The binder covers a surface of short strands and loops on a B30.2/SPRY domain-containing protein from Oscillibacter. Small and nonpolar side chains fill the middle of this patch, and an acidic loop borders it. The binder is a nanobody, numbered sequentially along its chain. Every structure and outcome here is computed, and none rests on a binding experiment.

Target sequence: MGECILAGHPQGGKIGDGTYTGDGQATRTISLGVTPKWVLVFDTKGRTAQYIYTSSGYRPNAYYGGLAITGSPSTAVSIVDGGFAVAYVDDTYGDDICTNYSGQAYNYIYGT

Starting nanobody: EVQLVESGGGLVQAGGSLRLSCVASGIDLGELLLAWYRQPPGNERDWVATIFRDKTYYADSVKGRFTVSRDNAKNTLYLQMNSLEPEDTATYYCWDFFNSIWGQGTLVTVSS

Predicted starting complex, target first:
């Protein structure tokens, strides 16, 4: 049996988790009380994106989550002071950002 | 490298108008998810408006009075604020969701 061992970390990095229900606001911040180094958001089925096949190829159609790392652009999730941000916006030409869809439950995990 | 700089704030009487500007450098605004937030004195930041490509979104408290827009040739985001009320008094920030970058803010004071 293999195991994943984190070496060289004498301090206690912390992992947290939680949930939120989307409220439909175009952009929204979720408070954690700390600024995470990273956060992963996903829906209740563990999805972060939905892909579709088009004449132009296989591409994302909607984002239900993603991994945000400080300074990482183009995700549906963004790190802010004290937490992270989510969105519900559509794009006339493509990829909806659906991390804050009204009534939708989301899970997240994060590290500090 | 990416910077957002707000301007156009000031003192205005109730019922008046102001247009705020947010000039971006280091990135083109056209593909960004951009928002205006405001922080009333002694309170949390509140969402005001969001623009993503050809779509705009507004908080209920500002619908019909505020208009968000952008000019890609000038790489500038705007907030036109009409029919201002004392409750609109706040520091207004522009925000780039994808890069998680805030501007420095511009103060709007609405006197009765």
């Amino acid at each position: 049996m293999g195991e994943c061992i984190l070496a060289g970390h004498p301090q206690g990095g912390k992992i947290g988790d939680g949930t939120y229900t989307g409220d439909g606001q175009a952009t929204r911040t979720i408070s954690l009380g700390v600024t995470p180094k990273w956060v992963l958001v996903f829906d209740t089925k563990g999805r972060t994106a939905q892909y579709i096949y088009t004449s132009s190829g296989y591409r994302p159609n909607a984002y239900y989550g993603g991994l945000a790392i400080t300074g990482s652009p183009s995700t549906a999730v963004s790190i802010v002071d004290g937490g992270f941000a989510v969105a519900y916006v559509d794009d006339t030409y493509g990829d909806d950002i659906c991390t804050n869809y009204s009534g939708q439950a989301y899970n997240y995990i994060y590290g500090t | 490298e990416v910077q957002l700089v707000e301007s156009g704030g000031g003192l205005v009487q109730a019922g008046g108008s102001l247009r705020l500007s947010c000039v971006a450098s280091g990135i083109d605004l056209g593909e960004l998810l951009l928002a205006w937030y405001r922080q009333p004195p002694g309170n949390e930041r509140d969402w005001v408006a969001t623009i993503f490509r050809d779509k705009t979104y507004y908080a209920d408290s500002v619908k019909g009075r505020f208009t968000v827009s952008r000019d890609n040739a000038k790489n500038t985001l705007y907030l036109q604020m009409n029919s201002l009320e004392p409750e609109d008094t706040a520091t207004y920030y522009c925000w780039d969701f994808f890069n998680s970058i805030w501007g420095q803010g511009t103060l709007v004071t609405v006197s009765s």

At the outset, the nanobody's Tyr37, Trp47 and Thr50 hydrogen-bond to the target's Thr27. CDR2 faces target residues Val89 to Thr92, and CDR3 lies across the stretch from Ala76 to Ala87. Each candidate carries mutations in the nanobody and is compared with the incumbent, the best design so far.

What do p.Leu33Thr in CDR1 and p.Thr50Val in CDR2 do together? The candidate is expected to be a far weaker binder, with no reliable pose. Leu33 normally rests on the target's Val89, while Thr50 hydrogen-bonds to its Thr27. Threonine shortens the first side chain and valine removes the second's hydroxyl, so either could be responsible.

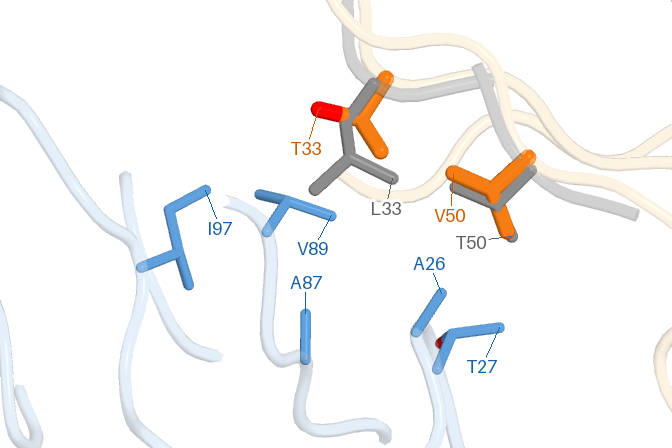
The p.Leu33Thr and p.Thr50Val sites near target Ala26, Thr27 and Val89, with old side chains gray, new ones orange and target residues blue. Each close-up shows one of several predicted models, with close polar atoms joined by dashes; the text goes by what most predictions agree on, which may be fewer bonds.

How does p.Arg53Phe in CDR2 fare? A much weaker binder is expected, and its placement is uncertain. Arg53 forms a salt bridge with the target's Asp91. Phenylalanine offers that carboxylate only a bulky nonpolar ring, probably a poor neighbour for a charge.

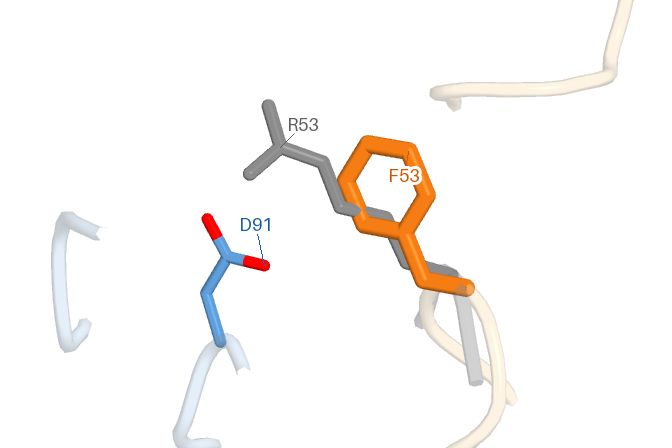
The p.Arg53Phe site beside target Asp91.

What follows from combining p.Tyr57Ile in CDR2 with p.Phe97Leu and p.Phe98Tyr in CDR3? This too is expected to bind far more weakly, without a settled pose. In the incumbent, Tyr57 lies on target Ala26 and Val89 and hydrogen-bonds to Asp90. Phe97 covers target Ala76 to Ser78 and Ala85 to Ala87, and Phe98 touches Ile97. Two well-connected rings disappear at once, so no single mutation can be blamed.

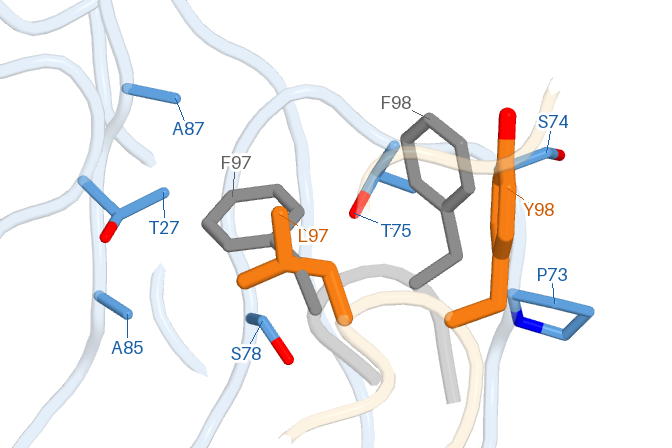
The p.Phe97Leu and p.Phe98Tyr sites near target Pro73, Thr75, Ser78 and Ala87.

And p.Arg53Tyr with p.Tyr57Val and p.Phe97Leu? The expectation is a far weaker binder that finds no convincing position. The charge facing target Asp91, the hydroxyl facing Asp90 and the ring over Ala85 to Ala87 all go together, and their effects cannot be separated.

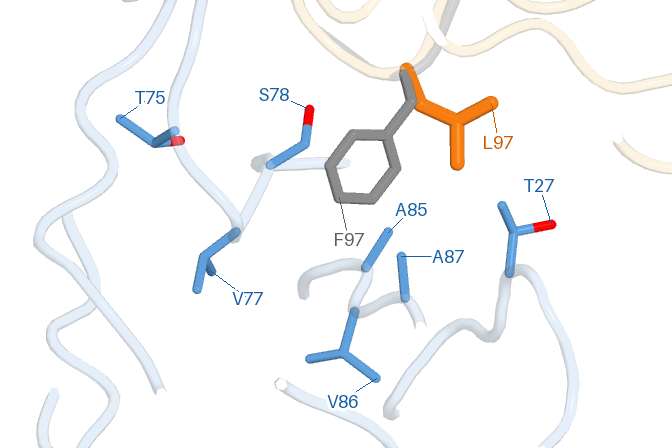
The p.Phe97Leu site near target Val77, Ser78, Ala85 and Ala87.

What does p.Phe97Asn do alone? It is expected to make a much weaker binder, with no dependable pose. The target's alanines and valines here form a largely nonpolar floor for Phe97. A small polar amide probably leaves much of that floor uncovered.

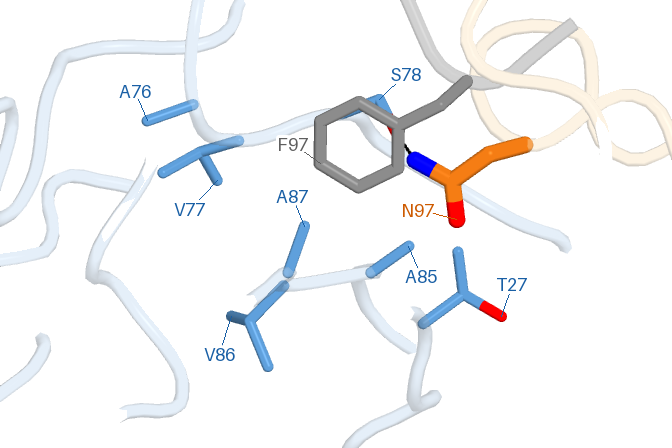
The p.Phe97Asn site among target Ala76 to Ser78 and Ala85 to Ala87.

Does p.Lys55Arg in CDR2 make a difference? Predicted binding is about the same, so the incumbent stays. Arginine keeps the salt bridge that lysine makes with target Asp90, though it gives up the close packing. Either positive group seems to serve.

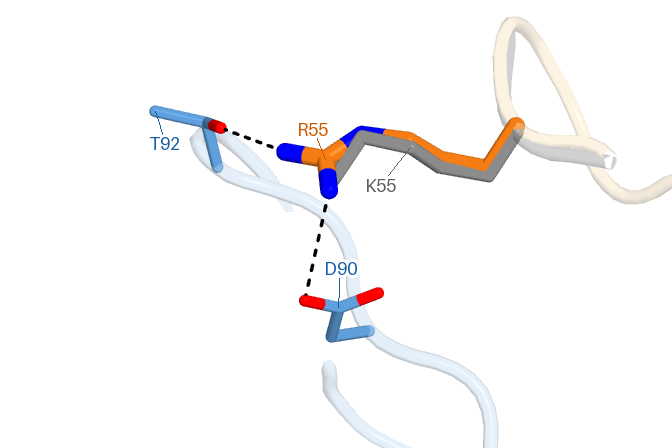
The p.Lys55Arg site beside target Asp90 and Thr92.

How do p.Tyr57Phe and the CDR3 mutations p.Trp95Ile and p.Asn99Ile fare together? A far weaker binder is expected, and the pose is unresolved. Phenylalanine lacks the hydroxyl that Tyr57 offers target Asp90, and isoleucine is much smaller than Trp95, which spans target Thr27, Val80 and Ala85. Asn99 only grazes the target's Pro73, making it the least obvious suspect.

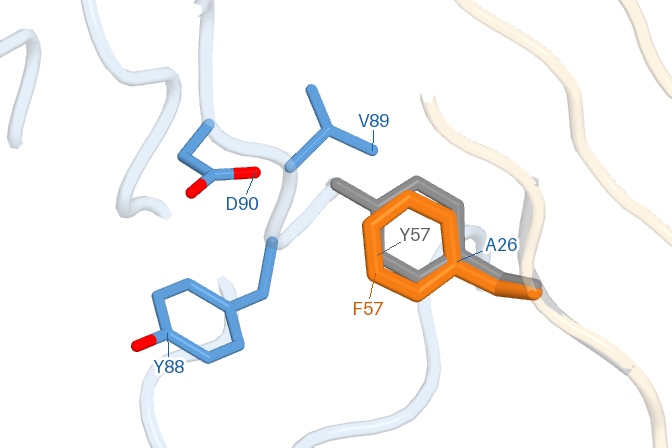
The p.Tyr57Phe site near target Ala26, Val89 and Asp90.

What happens with p.Arg53Ser? The candidate is expected to bind about as well as the incumbent, which is retained. Serine touches target Asp91 without a salt bridge, while the nanobody's Phe52 gains contact with target Ile97 and its Phe98 forms a backbone hydrogen bond with Ser74. The bridge thus looks dispensable, suggesting that phenylalanine's trouble at position 53 is its bulk or nonpolar character.

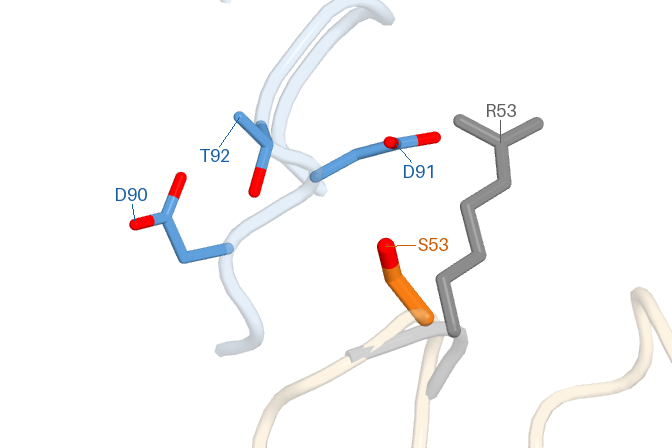
The p.Arg53Ser site beside target Asp90, Asp91 and Thr92.

What if p.Lys55Arg comes with p.Tyr57Ile? This pair is expected to give a weaker binder. The pose shifts: Arg55 pairs with target Asp17 instead of Asp90, Ile57 meets target Phe42, and Trp47 and Thr50 lose their hydrogen bonds to Thr27. Since p.Lys55Arg alone is neutral, the loss of Tyr57 is the likelier cause.

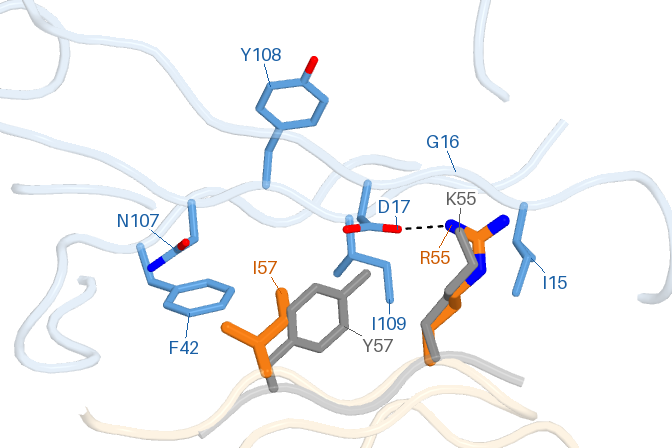
The p.Lys55Arg and p.Tyr57Ile sites with target Asp17 and Phe42.

Where do p.Tyr57Ser, p.Phe98Arg and p.Ser100Lys lead? They are expected to yield a much weaker binder with no trustworthy pose. Serine is probably too short to replace Tyr57 at target Val89 and Asp90. Long positive side chains also replace Phe98, beside target Ile97, and Ser100, which hydrogen-bonds to the backbone of target Ile79. Any of these could contribute.

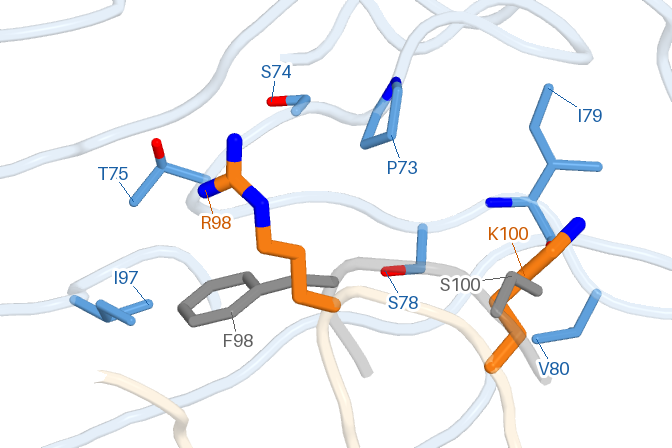
The p.Phe98Arg and p.Ser100Lys sites near target Ser74, Ile79, Val80 and Ile97.

How about p.Leu33Val with p.Tyr57Asn? Expected binding is far weaker, and the nanobody cannot be placed with confidence. Both original side chains lean on target Val89 and both replacements are shorter, so that residue may lose cover from two sides.

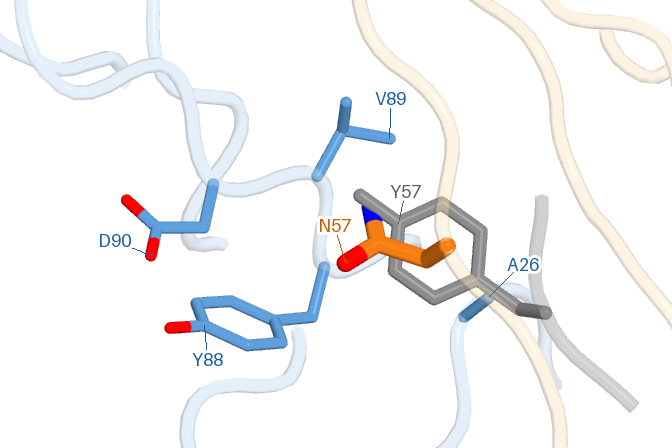
The p.Tyr57Asn site near target Ala26, Val89 and Asp90.

What is the effect of p.Phe98Asn? This candidate is expected to be a stronger binder and becomes the incumbent. It trades phenylalanine's contact with target Ile97 for hydrogen bonds to the backbone of Ser74, one of them from its own backbone. The exposed backbone of this target loop appears to reward a polar partner.

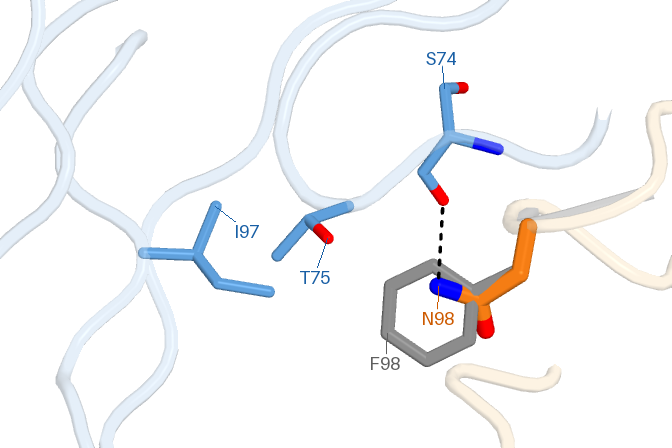
The p.Phe98Asn site near target Ser74, Thr75 and Ile97.

On that background, what does p.Tyr57Val do? A weaker binder is expected. Valine still touches target Ala26 but loses Val89 and the hydrogen bonds to Asp90. The nanobody's Phe52 and Lys55 also let go of Asp90, and a new salt bridge from Arg53 to target Asp95 does not compensate. Tyrosine's reach and hydroxyl seem to steady the neighbouring contacts too.

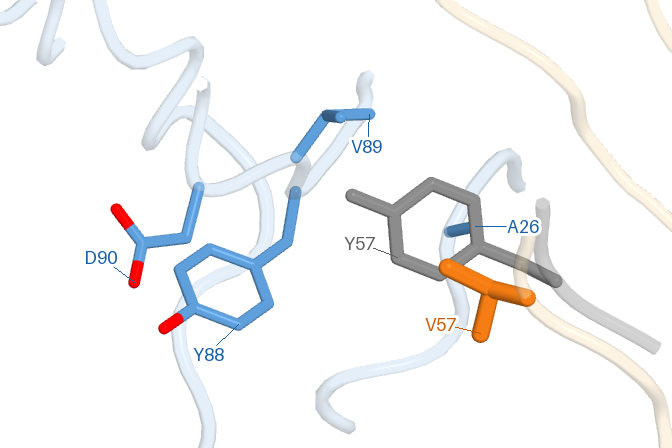
The p.Tyr57Val site near target Ala26, Val89 and Asp90.

What comes of p.Phe52Thr, p.Tyr57Leu and p.Asn98Phe together? The candidate is expected to be a far weaker binder, lacking a clear pose. CDR2 loses two rings that cover target Val89 and Asp90. The reversion at position 98 also undoes the earlier gain at target Ser74, so several losses may add up.

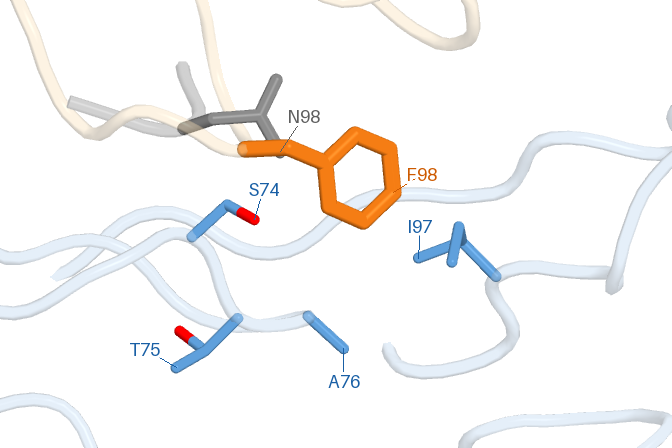
The p.Asn98Phe site near target Ser74, Thr75 and Ile97.

How does p.Trp95Ile behave by itself? It is expected to produce a weaker binder. Isoleucine makes no lasting contact where tryptophan reaches target Thr27, Val80 and Ala85. The nanobody's Ser100 and Trp102 gain contacts with target Ile79 and Asp81, but these apparently cannot replace the broad ring.

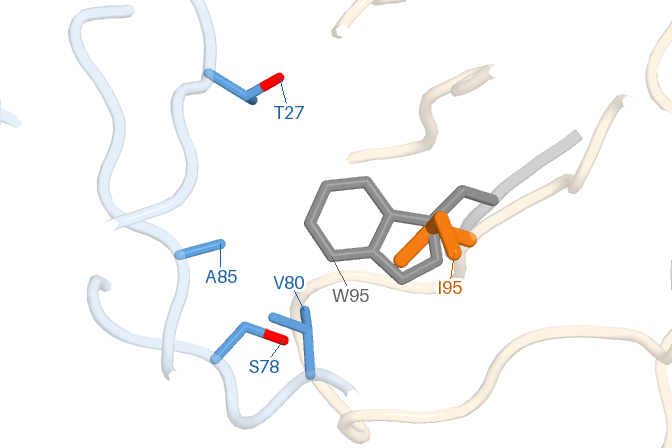
The p.Trp95Ile site near target Thr27, Val80 and Ala85.

What about p.Arg53Val, p.Phe97Arg and p.Asn98Tyr? A much weaker binder is expected, with its position left in doubt. Arginine would bring a charge onto the nonpolar floor around target Val77 and Ala87, which is a plausible cause. However, the side chains facing target Asp91 and Ser74 change as well.

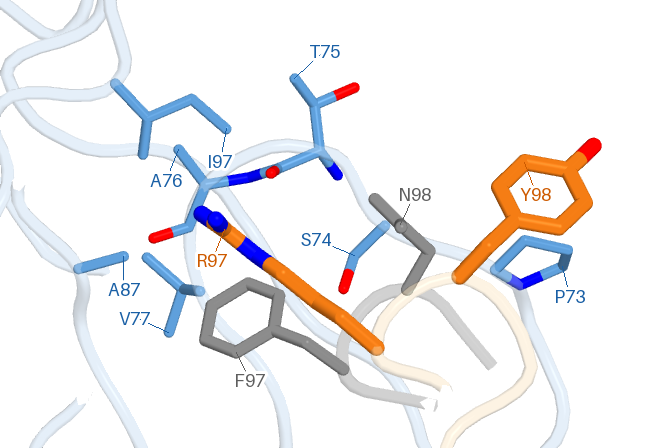
The p.Phe97Arg and p.Asn98Tyr sites near target Ser74, Thr75, Val77 and Ala87.

What do p.Phe52Trp and p.Lys55Tyr do in CDR2? Together they are expected to give a stronger binder, and both pass into the new incumbent. Trp52 keeps phenylalanine's contacts with target Val89, Asp90 and Asp91. Tyr55 gives up the salt bridge to Asp90, instead lying against Asp91 and hydrogen-bonding to it and to the Thr92 backbone. Arg53 gains a bridge to target Asp95, while Leu33 leaves Val89. The nanobody's Asp54 loses its hydrogen bond to Thr92 but also escapes the like charge of Asp91. Better polar pairing may explain the gain, though neither mutation is tested alone.

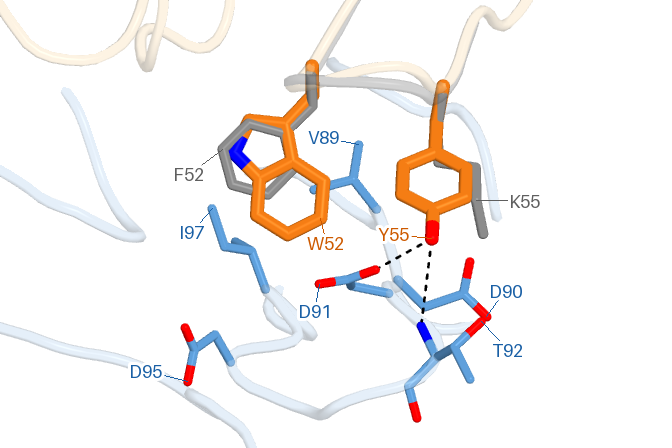
The p.Phe52Trp and p.Lys55Tyr sites along target Val89 to Thr92, with Asp95 and Ile97.

How does CDR3 respond to p.Asn98Tyr, p.Asn99Arg and p.Ser100Asp? The expectation is a stronger binder, which takes over as incumbent with all three. Tyr98 exchanges the bonds to target Ser74 for packing on Pro73 and Thr75 and a hydrogen bond to the Thr75 backbone. Asp100 touches target Val80 and bonds to the backbone of Asp81, where serine used that of Ile79. Arg99 has no persistent contact. Nearby, Trp95 trades target Val80 for Thr29, Leu33 meets Thr27, and Tyr57 regains a hydrogen bond to Asp90. The credit belongs to the set, but Tyr98's presence suggests that it does not by itself explain the earlier setbacks that include it.

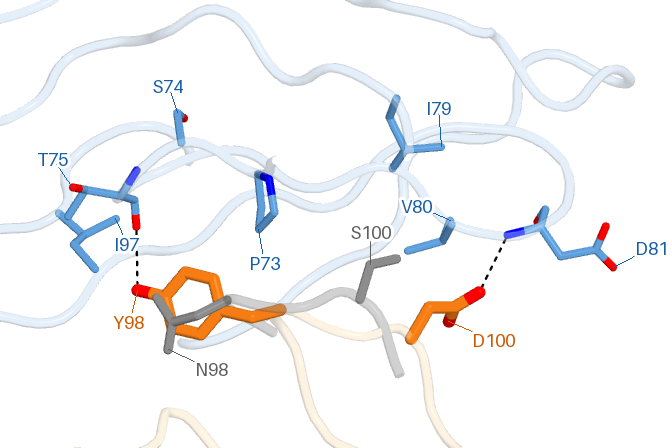
The p.Asn98Tyr and p.Ser100Asp sites near target Pro73, Thr75, Val80 and Asp81.

What does p.Leu33Lys do? It is expected to make a far weaker binder, so the incumbent stands. The nanobody adopts a different pose, in which Lys33 contacts the target's Ile52, Asn61 and Asp96 instead of Thr27. The snug site that holds leucine probably cannot accommodate a charge.

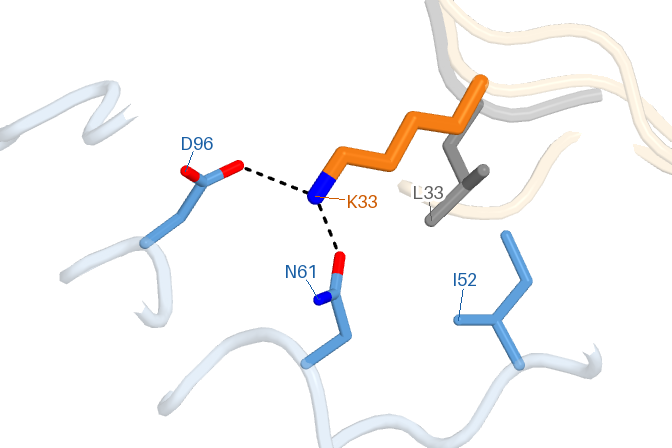
The p.Leu33Lys site with target Ile52, Asn61 and Asp96.

The best design overall differs from the start by p.Phe52Trp, p.Lys55Tyr, p.Phe98Tyr, p.Asn99Arg and p.Ser100Asp. It is expected to be a far stronger binder than the starting nanobody, and its interface is modelled with confidence.

Final nanobody: EVQLVESGGGLVQAGGSLRLSCVASGIDLGELLLAWYRQPPGNERDWVATIWRDYTYYADSVKGRFTVSRDNAKNTLYLQMNSLEPEDTATYYCWDFYRDIWGQGTLVTVSS

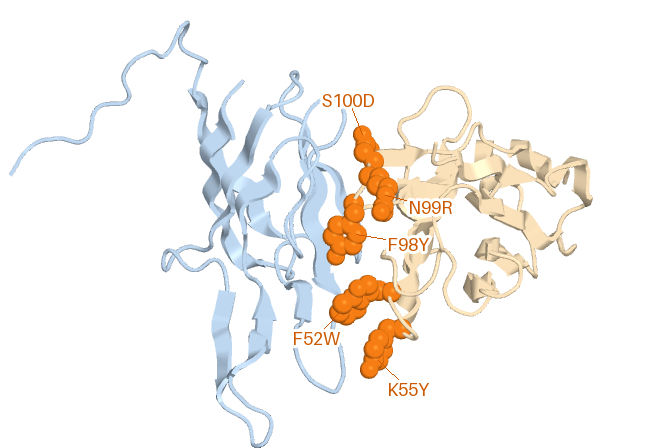
The whole final complex, with the target pale blue, the binder pale orange and side chains that differ from the start as orange spheres.

The predictions favor a binder that keeps three aromatic anchors: Phe97 on the target's nonpolar floor, Trp95 against Thr27 and Ala85, and Tyr57 reaching across Val89 to Asp90. Around target Thr27, the favored design retains Leu33 and the hydrogen bonds from Tyr37, Trp47 and Thr50, although those three are never changed individually.

At the acidic loop, the predictions favor Trp52 paired with Tyr55, and accept either arginine or serine at position 53, so hydrogen bonding can serve as well as positive charge. In CDR3, they favor residues that engage the target's backbone: asparagine at position 98, or tyrosine there together with Arg99 and Asp100. They argue against shrinking the aromatic anchors, placing phenylalanine at position 53 or putting lysine at position 33.